The target is a DinB family protein from an unclassified Aureispira.

Target sequence: MNKADLKLELEKTEQTTLQFFDLPLDDLQKRYAPTKWNIQQVLHHLADAETILYERIRRVISGPQQVLWTFDQDRFCQGLDYDKFPLNINKDIYKATRRAIIYILEQHYDSKKELVFIHSKMGKRTLGEEFRKVAWHNEHHLNQIRQALKFG

Starting minibinder: SIEEELKKIVEALVKDADKMSDEKLFEILLGLVEFIEKHGDKAYKLFEKGLKKIAKKLSSKRIQLVKTIVKGAYEYAKKKKKGEEDEDDD

Backbone model:
């Protein structure tokens, strides 16, 4: 995936995600399946994942020979009080973090996308793969939100 | 051979894991991960066998981290070959 197409995907997923942060409370409680997260929990997860992927991207650019750790999304959901944490705070964090990721993409993707790191769970990965994950992981969860709105 | 290459890597790890620089440890770990990803079950079984011969070193924090990371890389590579990788894995 070239830089221009990836930037477009990052901008499109950002726009849609920010719109979903503004959903009314009744919609935020809808689930894409009975035992799965509601929309509010998915949105909090998107903000947390954004900050983790942003940190990995920065660490690889600054020192490419690193081991970077997985995170447990279910423990984050339970331990970080997704039902109580103010959604507007994570909206602001998500937005600022996405803008920073896009800026870093413009400056470093073409020259550094082949830099490698070791993911503690996935083994060898490249900086380019981590940038692409920001987009496809976001889109994956937007589909869950769309399903929740349709069927929840 | 696969056996000779892996034996050299494991022996280097066992000898100096706690004394070597972080950069050298990363180089060894990357080589192990790449080797496991390339050779699959055969390489992983040899890695486990090599570590069992050095039971007294298994308490080393660095060796425990290497084991955890190599196991993760092996298990993820198997998921990818089966098409079972999970988008939420991170």
């Amino acid at each position: 995936m070239n830089k221009a197409d990836l930037k477009l995907e990052l901008e499109k997923t950002e726009q849609t995600t920010l719109q979903f942060f503004d959903l009314p409370l009744d919609d935020l409680q809808k689930r894409y399946a009975p035992t799965k997260w509601n929309i509010q929990q998915v949105l909090h997860h998107l903000a947390d994942a954004e900050t983790i992927l942003y940190e990995r991207i920065r660490r690889v650019i600054s020192g490419p020979q690193q081991v970077l750790w997985t995170f447990d999304q279910d423990r984050f959901c339970q331990g970080l009080d997704y039902d109580k944490f103010p959604l507007n705070i994570n909206k602001d964090i998500y937005k600022a973090t996405r803008r920073a990721i896009i800026y870093i993409l413009e400056q470093h993707y073409d020259s550094k996308k082949e830099l490698v790191f070791i993911h503690s769970k996935m083994g060898k990965r490249t900086l380019g793969e981590e940038f692409r994950k920001v987009a496809w992981h976001n889109e994956h969860h937007l589909n869950q939100i769309r399903q929740a709105l349709k069927f929840g | 051979s696969i056996e000779e290459e892996l034996k050299k890597i494991v022996e280097a790890l066992v000898k100096d894991a706690d004394k070597m620089s972080d950069e050298k440890l990363f180089e060894i770990l990357l080589g192990l991960v790449e080797f496991i990803e390339k050779h699959g079950d055969k390489a992983y079984k040899l890695f486990e066998k090599g570590l069992k011969k050095i039971a007294k070193k298994l308490s080393s924090k660095r060796i425990q981290l290497v084991k955890t990371i190599v196991k993760g890389a092996y298990e993820y590579a198997k998921k990818k070959k089966k098409g079972e990788e999970d988008e939420d894995d991170d």

All the structures and effects described here are computed predictions, and none has been confirmed by experiment.

We begin with Phe26→Met/Glu37→Arg/Leu65→Ile/Glu87→Asp in the binder, a variant predicted to destabilize the complex. In helix 2, Met26 gives up the target's Gln66 and Ile118 while picking up Val67, and Arg37 loses the hydrogen bond to the backbone of target Lys124. Ile65, in helix 4, lets go of target Trp69, and the shorter Asp87 in the tail no longer hydrogen-bonds to target His140. Any of these losses could matter. The starting design remains our template, the best so far, on which the next edits are made.

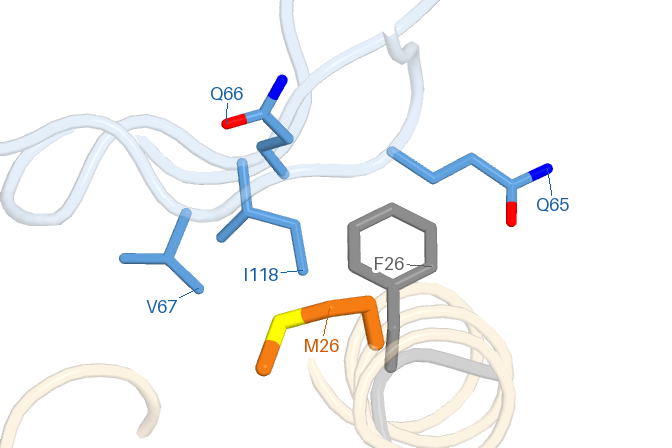
Phe26→Met near target Gln65, Gln66, Val67 and Ile118, with the old side chain gray, the new one orange and target residues blue. Each close-up shows one of several predicted models, with close polar atoms joined by dashes; the discussion ignores those that don't recur across predictions.

Ile2→Val/Asp90→Asn is predicted to stabilize the complex, and becomes the template. Binder position 2 has no steady contact either way, which points to the terminal residue, 90. Aspartate there forms salt bridges with the target's Arg56 and Lys133, but also sits near its negatively charged Glu130. Neutral asparagine trades those bridges for hydrogen bonds to target Gln73 and His137. Relieving the repulsion, with an amide that both donates and accepts hydrogen bonds, plausibly outweighs the loss.

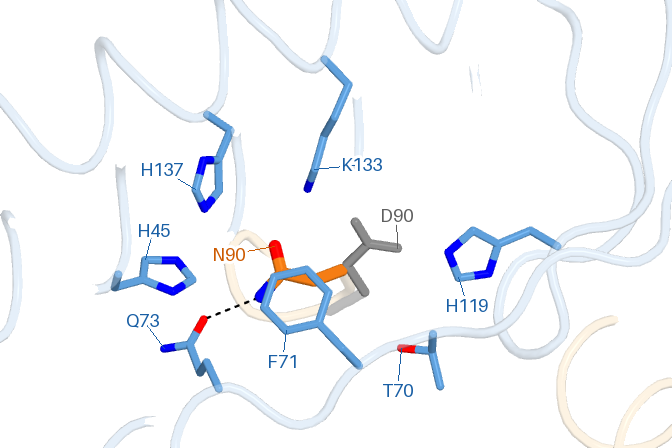
Asp90→Asn among target Phe71, Gln73, His119, Lys133 and His137.

With Leu29→Phe/Val33→Ile/Glu37→Met/Ile69→Leu, the prediction is a less stable complex, so the template stays. Phe29 only grazes target Ile118, which the leucine rested against. Ile33 and Leu69 both reach Ile118, but leave target Lys124 and Trp69, respectively. Met37 cannot supply the glutamate's hydrogen bond to the Lys124 backbone, and reshuffling the hydrophobic contacts apparently does not compensate.

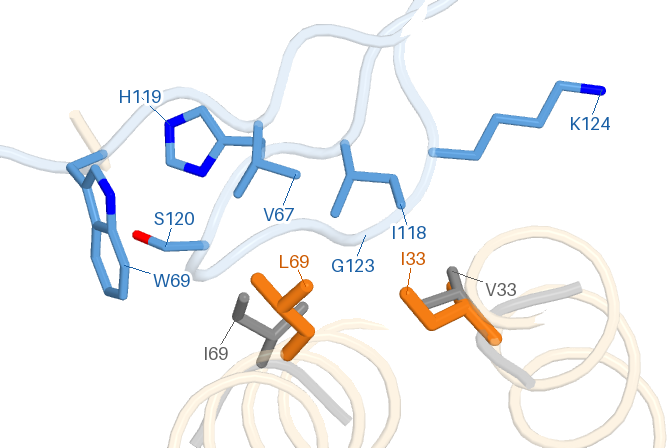
Ile69→Leu and Val33→Ile beside target Val67, Trp69, Ile118, Ser120 and Lys124.

Next, Glu27→Asp/Gly72→Asp/Asp86→Asn/Asn90→Glu is predicted to destabilize the complex strongly and is set aside. Binder positions 27 and 86 lose only faint contacts. Asp72 brings a side chain against target Lys121, while the binder's Ile69 comes away from target Ser120. Glu90 hydrogen-bonds to target His45 and His137 but drops Gln73. Crowding at 72 or the renewed negative charge at 90 could be responsible.

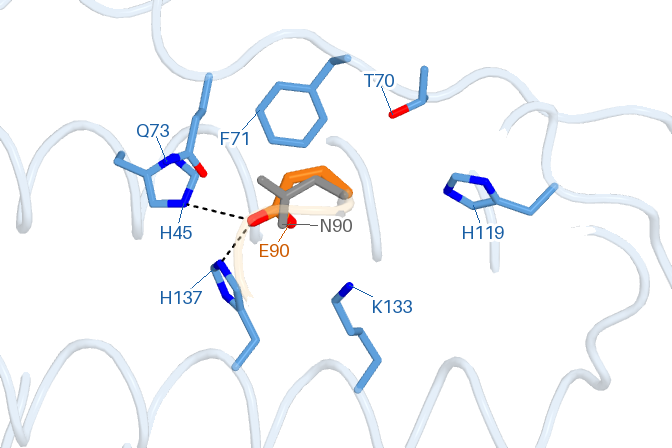
Asn90→Glu with target His45, Phe71, Gln73 and His137.

Glu27→Ser/Leu65→Phe/Asp86→Thr/Asp89→Val stabilizes the complex in the prediction, and all these edits enter the template. Ser27 and Thr86 make no lasting contact. Phe65 lies against the target's Val67 as well as Trp69, a nonpolar patch well suited to an aromatic ring. Val89 exchanges a salt bridge with target Lys121 for contact with Met122, keeping its backbone hydrogen bond to Lys133, and the binder's Asn90 also gains a hydrogen bond to that lysine. Better hydrophobic contact is a likely explanation, though no edit is isolated.

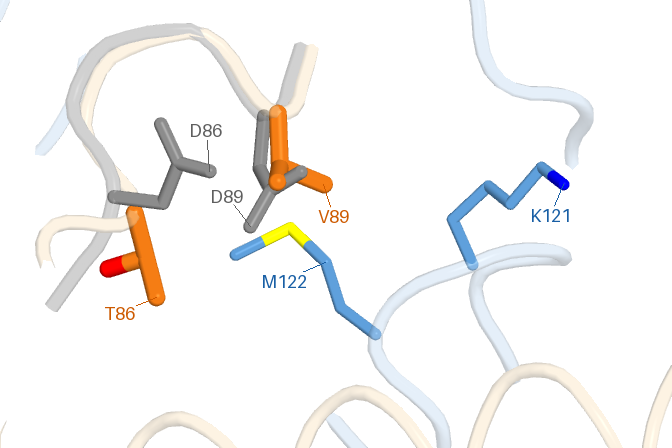
Asp89→Val and Asp86→Thr, shown with target Lys121 and Met122.

For Ile69→Arg/Val89→Gly, a large destabilization is predicted, and the template is unchanged. The binder can no longer be placed reliably, so we reason from the old contacts. Ile69 sits against the target's Val67, Trp69 and Ser120, probably a poor place for a long, charged side chain. Glycine at 89 leaves no side chain to meet target Met122 and may loosen the tail.

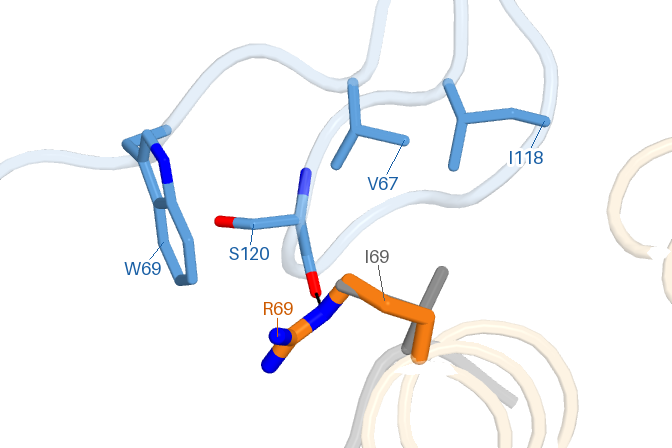
Ile69→Arg with target Val67, Trp69, Ile118 and Ser120.

Glu37→Asp/Ile69→Gly/Tyr76→Phe/Val89→Lys is also predicted to destabilize the complex severely, and is not kept. Again the binder's position is uncertain. Glycine removes the hydrophobic side chain at 69 and tends to weaken helices, while lysine puts a positive charge near target Lys121 and Lys133. The effects of shortening residue 37 and removing the hydroxyl from residue 76 cannot be read separately.

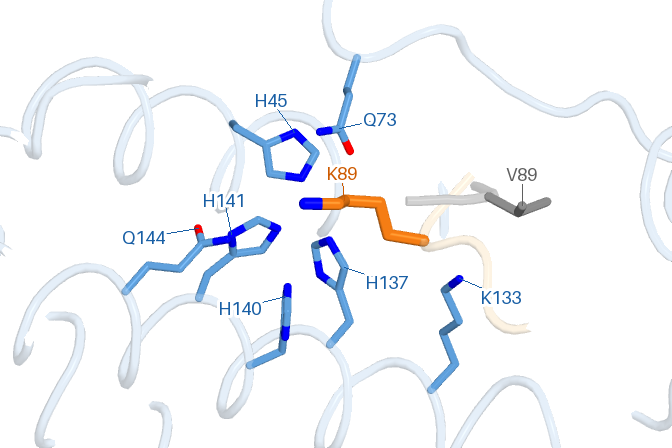
Val89→Lys with target His45, Gln73, Lys133, His137 and His140.

Leu30→Glu/Phe65→Tyr/Tyr76→His/Val89→Ser leaves the predicted complex much less stable, so we keep the template. Glu30 gains a salt bridge to target Lys124 but abandons the leucine's nonpolar partners, Val116 and Ile118. The other new residues keep their target neighbours while offering them more polar surfaces, and the binder's Asn90 loses its hydrogen bonds to target Lys133 and His137. An exposed salt bridge seems poor payment for all this.

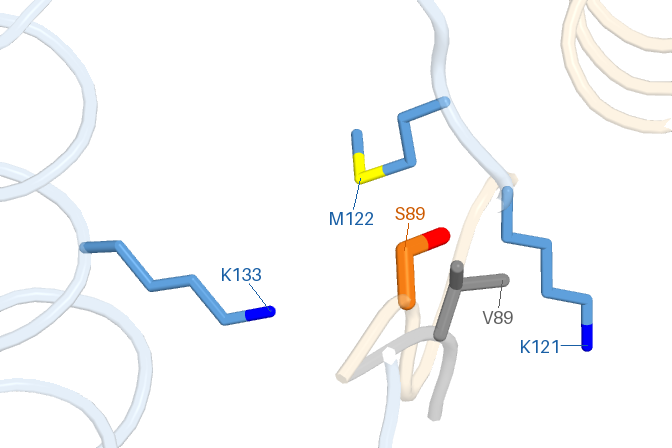
Val89→Ser beside target Lys121, Met122 and Lys133.

Now take Ser27→Glu/Lys53→Arg/Gln64→Tyr/Val89→Ile, which is predicted to stabilize the complex and becomes the new template. Of these binder positions, only 89 steadily touches the target. Isoleucine keeps valine's contacts with target Met122 and Lys133, and its extra carbon may fill the space better. Meanwhile, the binder's Phe26 gains target Gln66 and Phe117 as Leu29 leaves Ile118, so indirect effects may contribute too.

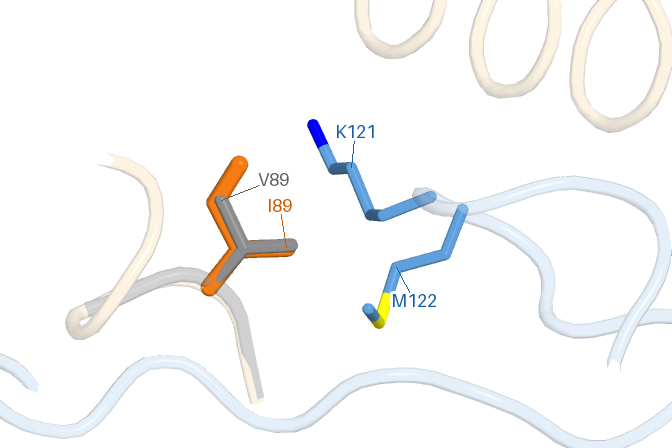
Val89→Ile next to target Lys121 and Met122.

A marked destabilization is predicted for Phe65→Thr/Tyr76→His/Ile89→Asp/Asn90→Asp, and the template stands. The small Thr65 loses target Val67, although His76 still meets Met122. Asp89 recovers the salt bridge to target Lys121 at the cost of its Met122 contact. Asp90 pairs with target Arg56, but is again near Glu130 and lacks the hydrogen bonds to Gln73, Lys133 and His137. This fits the earlier suggestion that neutral residues suit the tip of the tail.

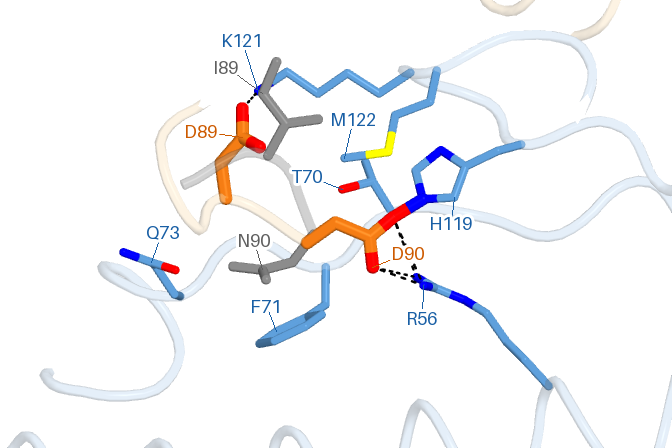
Asn90→Asp and Ile89→Asp among target Arg56, Gln73, His119, Lys121 and Met122.

Glu34→Asp/Ile89→Leu is predicted to destabilize the complex substantially and is dropped. Asp34 keeps the salt bridge to target Lys124 but no longer lies along that side chain. Leu89 retains target Met122 and adds Lys121. Further away, the binder's Phe26 loses target Gln66 and Phe117, and Ile69 loses Trp69. The local changes hardly explain so large an effect, though a shorter reach at 34 or different branching at 89 might shift the whole binder.

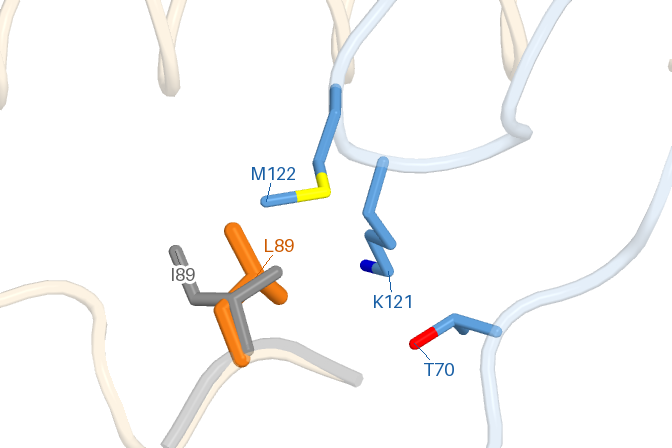
Ile89→Leu near target Thr70, Lys121 and Met122.

Under Phe65→Tyr/Ala73→Gly, predicted stability falls sharply, and the template holds. Tyr65 meets the same target residues as phenylalanine, Val67 and Trp69, and position 73 only skims the target before and after. Yet in helix 2, the binder's Val33 and Glu37 both lose their hold on target Lys124. The added hydroxyl may fit poorly, or glycine may weaken helix 4; this variant cannot distinguish the two.

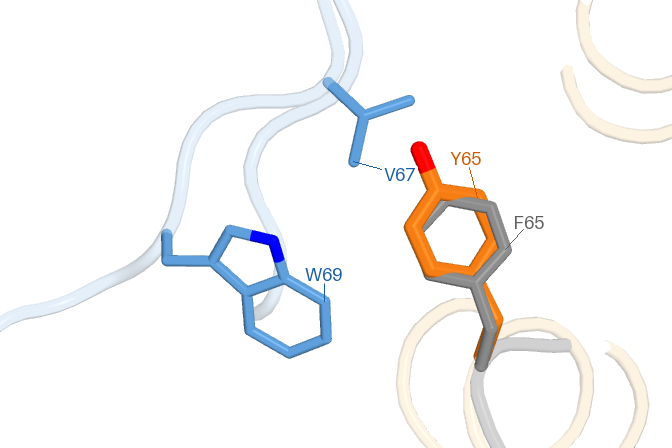
Phe65→Tyr against target Val67 and Trp69.

Lys52→Asp/Phe65→Thr/Tyr76→Thr/Asn90→Leu is predicted to destabilize the complex greatly, and goes no further. Binder position 52 stays clear of the interface. Thr65 scarcely reaches target Val67 and Trp69, while Thr76 keeps Met122 and adds a hydrogen bond to the Lys121 backbone. Leu90 finds nonpolar partners in target Ala49 and Leu53, but forfeits the hydrogen bonds to Gln73, Lys133 and His137. Being neutral is probably not enough at 90, though the lost aromatic rings may also count.

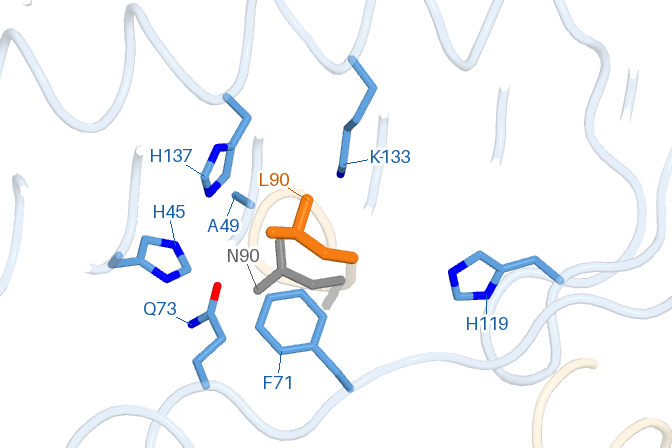
Asn90→Leu among target Ala49, Phe71, Gln73, Lys133 and His137.

With Leu30→Tyr/Phe65→Asp, the complex is predicted to be far less stable, and we stay with the template. Tyr30 keeps the leucine's target partners, Val116, Ile118 and Lys124, although the binder's Glu37 switches from bonding with that lysine's backbone to a salt bridge. Asp65 loses target Val67 and sets a charge against Trp69, which looks the likelier cause.

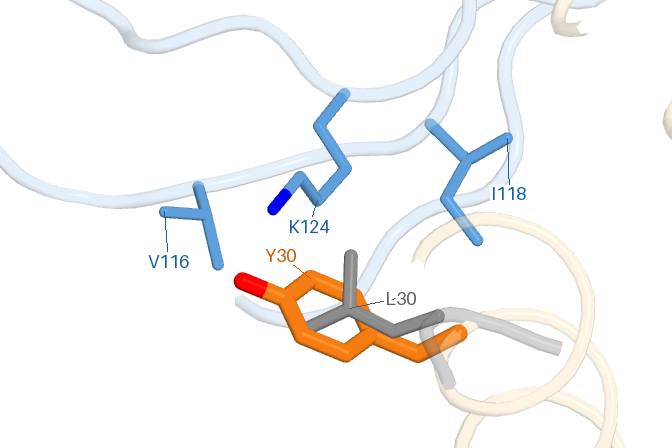
Leu30→Tyr beside target Val116, Ile118 and Lys124.

Phe26→Val/Glu37→Leu/Phe65→Leu/Ile69→Gln brings a large predicted destabilization, and none of it carries forward. No dependable arrangement of the two proteins emerges. The edits shrink the binder residues covering target Ile118 and Trp69, remove the group that bonds to the Lys124 backbone, and make position 69 polar. Several anchors are probably weakened together.

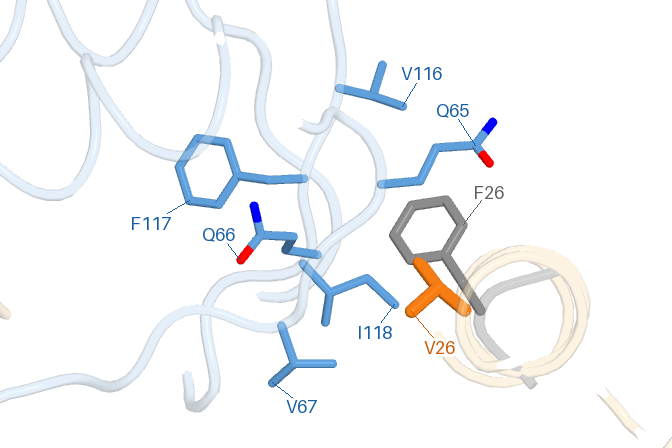
Phe26→Val with target Gln65, Gln66, Phe117 and Ile118.

Phe26→Trp/Gly72→Ala is predicted to destabilize the complex heavily, leaving the template in place. Trp26 hydrogen-bonds to the backbone of target Gln65 and Gln66, but exchanges Phe117 for Val116. Ala72 presses against target Lys121, and the binder's Thr68 and Ile69 both lose target Trp69. As with aspartate earlier, a side chain at 72 may nudge helix 4 out of place, although the bulkier ring at 26 could do so too.

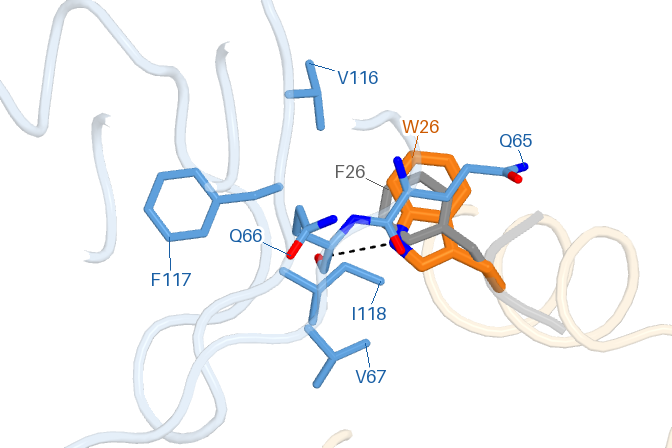
Phe26→Trp among target Gln65, Gln66, Val116, Phe117 and Ile118.

The best design is therefore the template we now hold, with Ile2→Val/Lys53→Arg/Gln64→Tyr/Leu65→Phe/Asp86→Thr/Asp89→Ile/Asp90→Asn relative to the start. It is predicted to form a far more stable complex, with a confidently modelled interface.

Final minibinder: SVEEELKKIVEALVKDADKMSDEKLFEILLGLVEFIEKHGDKAYKLFEKGLKRIAKKLSSKRIYFVKTIVKGAYEYAKKKKKGEETEDIN

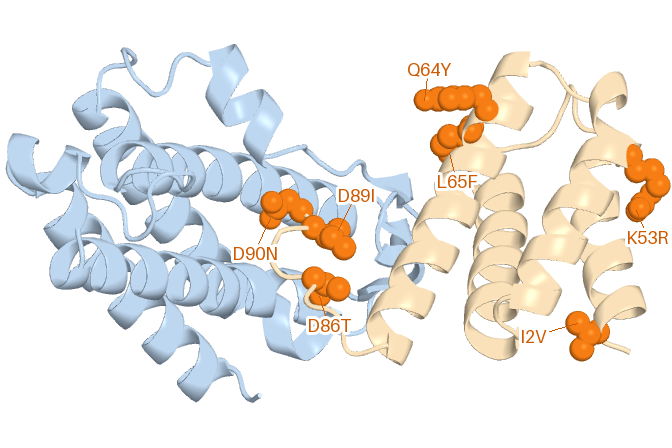
The final complex, with the target pale blue, the binder pale orange and side chains that differ from the start as orange spheres.

So what does this target want? Because the edits come in groups, each preference is an inference. Along binder helix 2, the predictions favor Phe26 and Leu30 over the target's Ile118, with Val33, Glu34 and Glu37 gathered around its Lys124. On helix 4, they favor hydrophobic Phe65 and Ile69 against target Val67 and Trp69, a small Gly72, and Tyr76 against target Met122.

In the tail, they favor keeping Glu87 by target Trp136 and His140, and Asp88 by Gln73. Position 89 does best with a hydrophobic, β-branched residue against target Met122, and position 90 with a neutral amide that hydrogen-bonds to Gln73, Lys133 and His137.

The predictions argue against polar or small residues at binder positions 65 and 69, charge at 89 and 90, and trading nonpolar contact for a salt bridge. Even close substitutes deserve caution, since the fit appears to depend on side-chain shape as well as chemistry.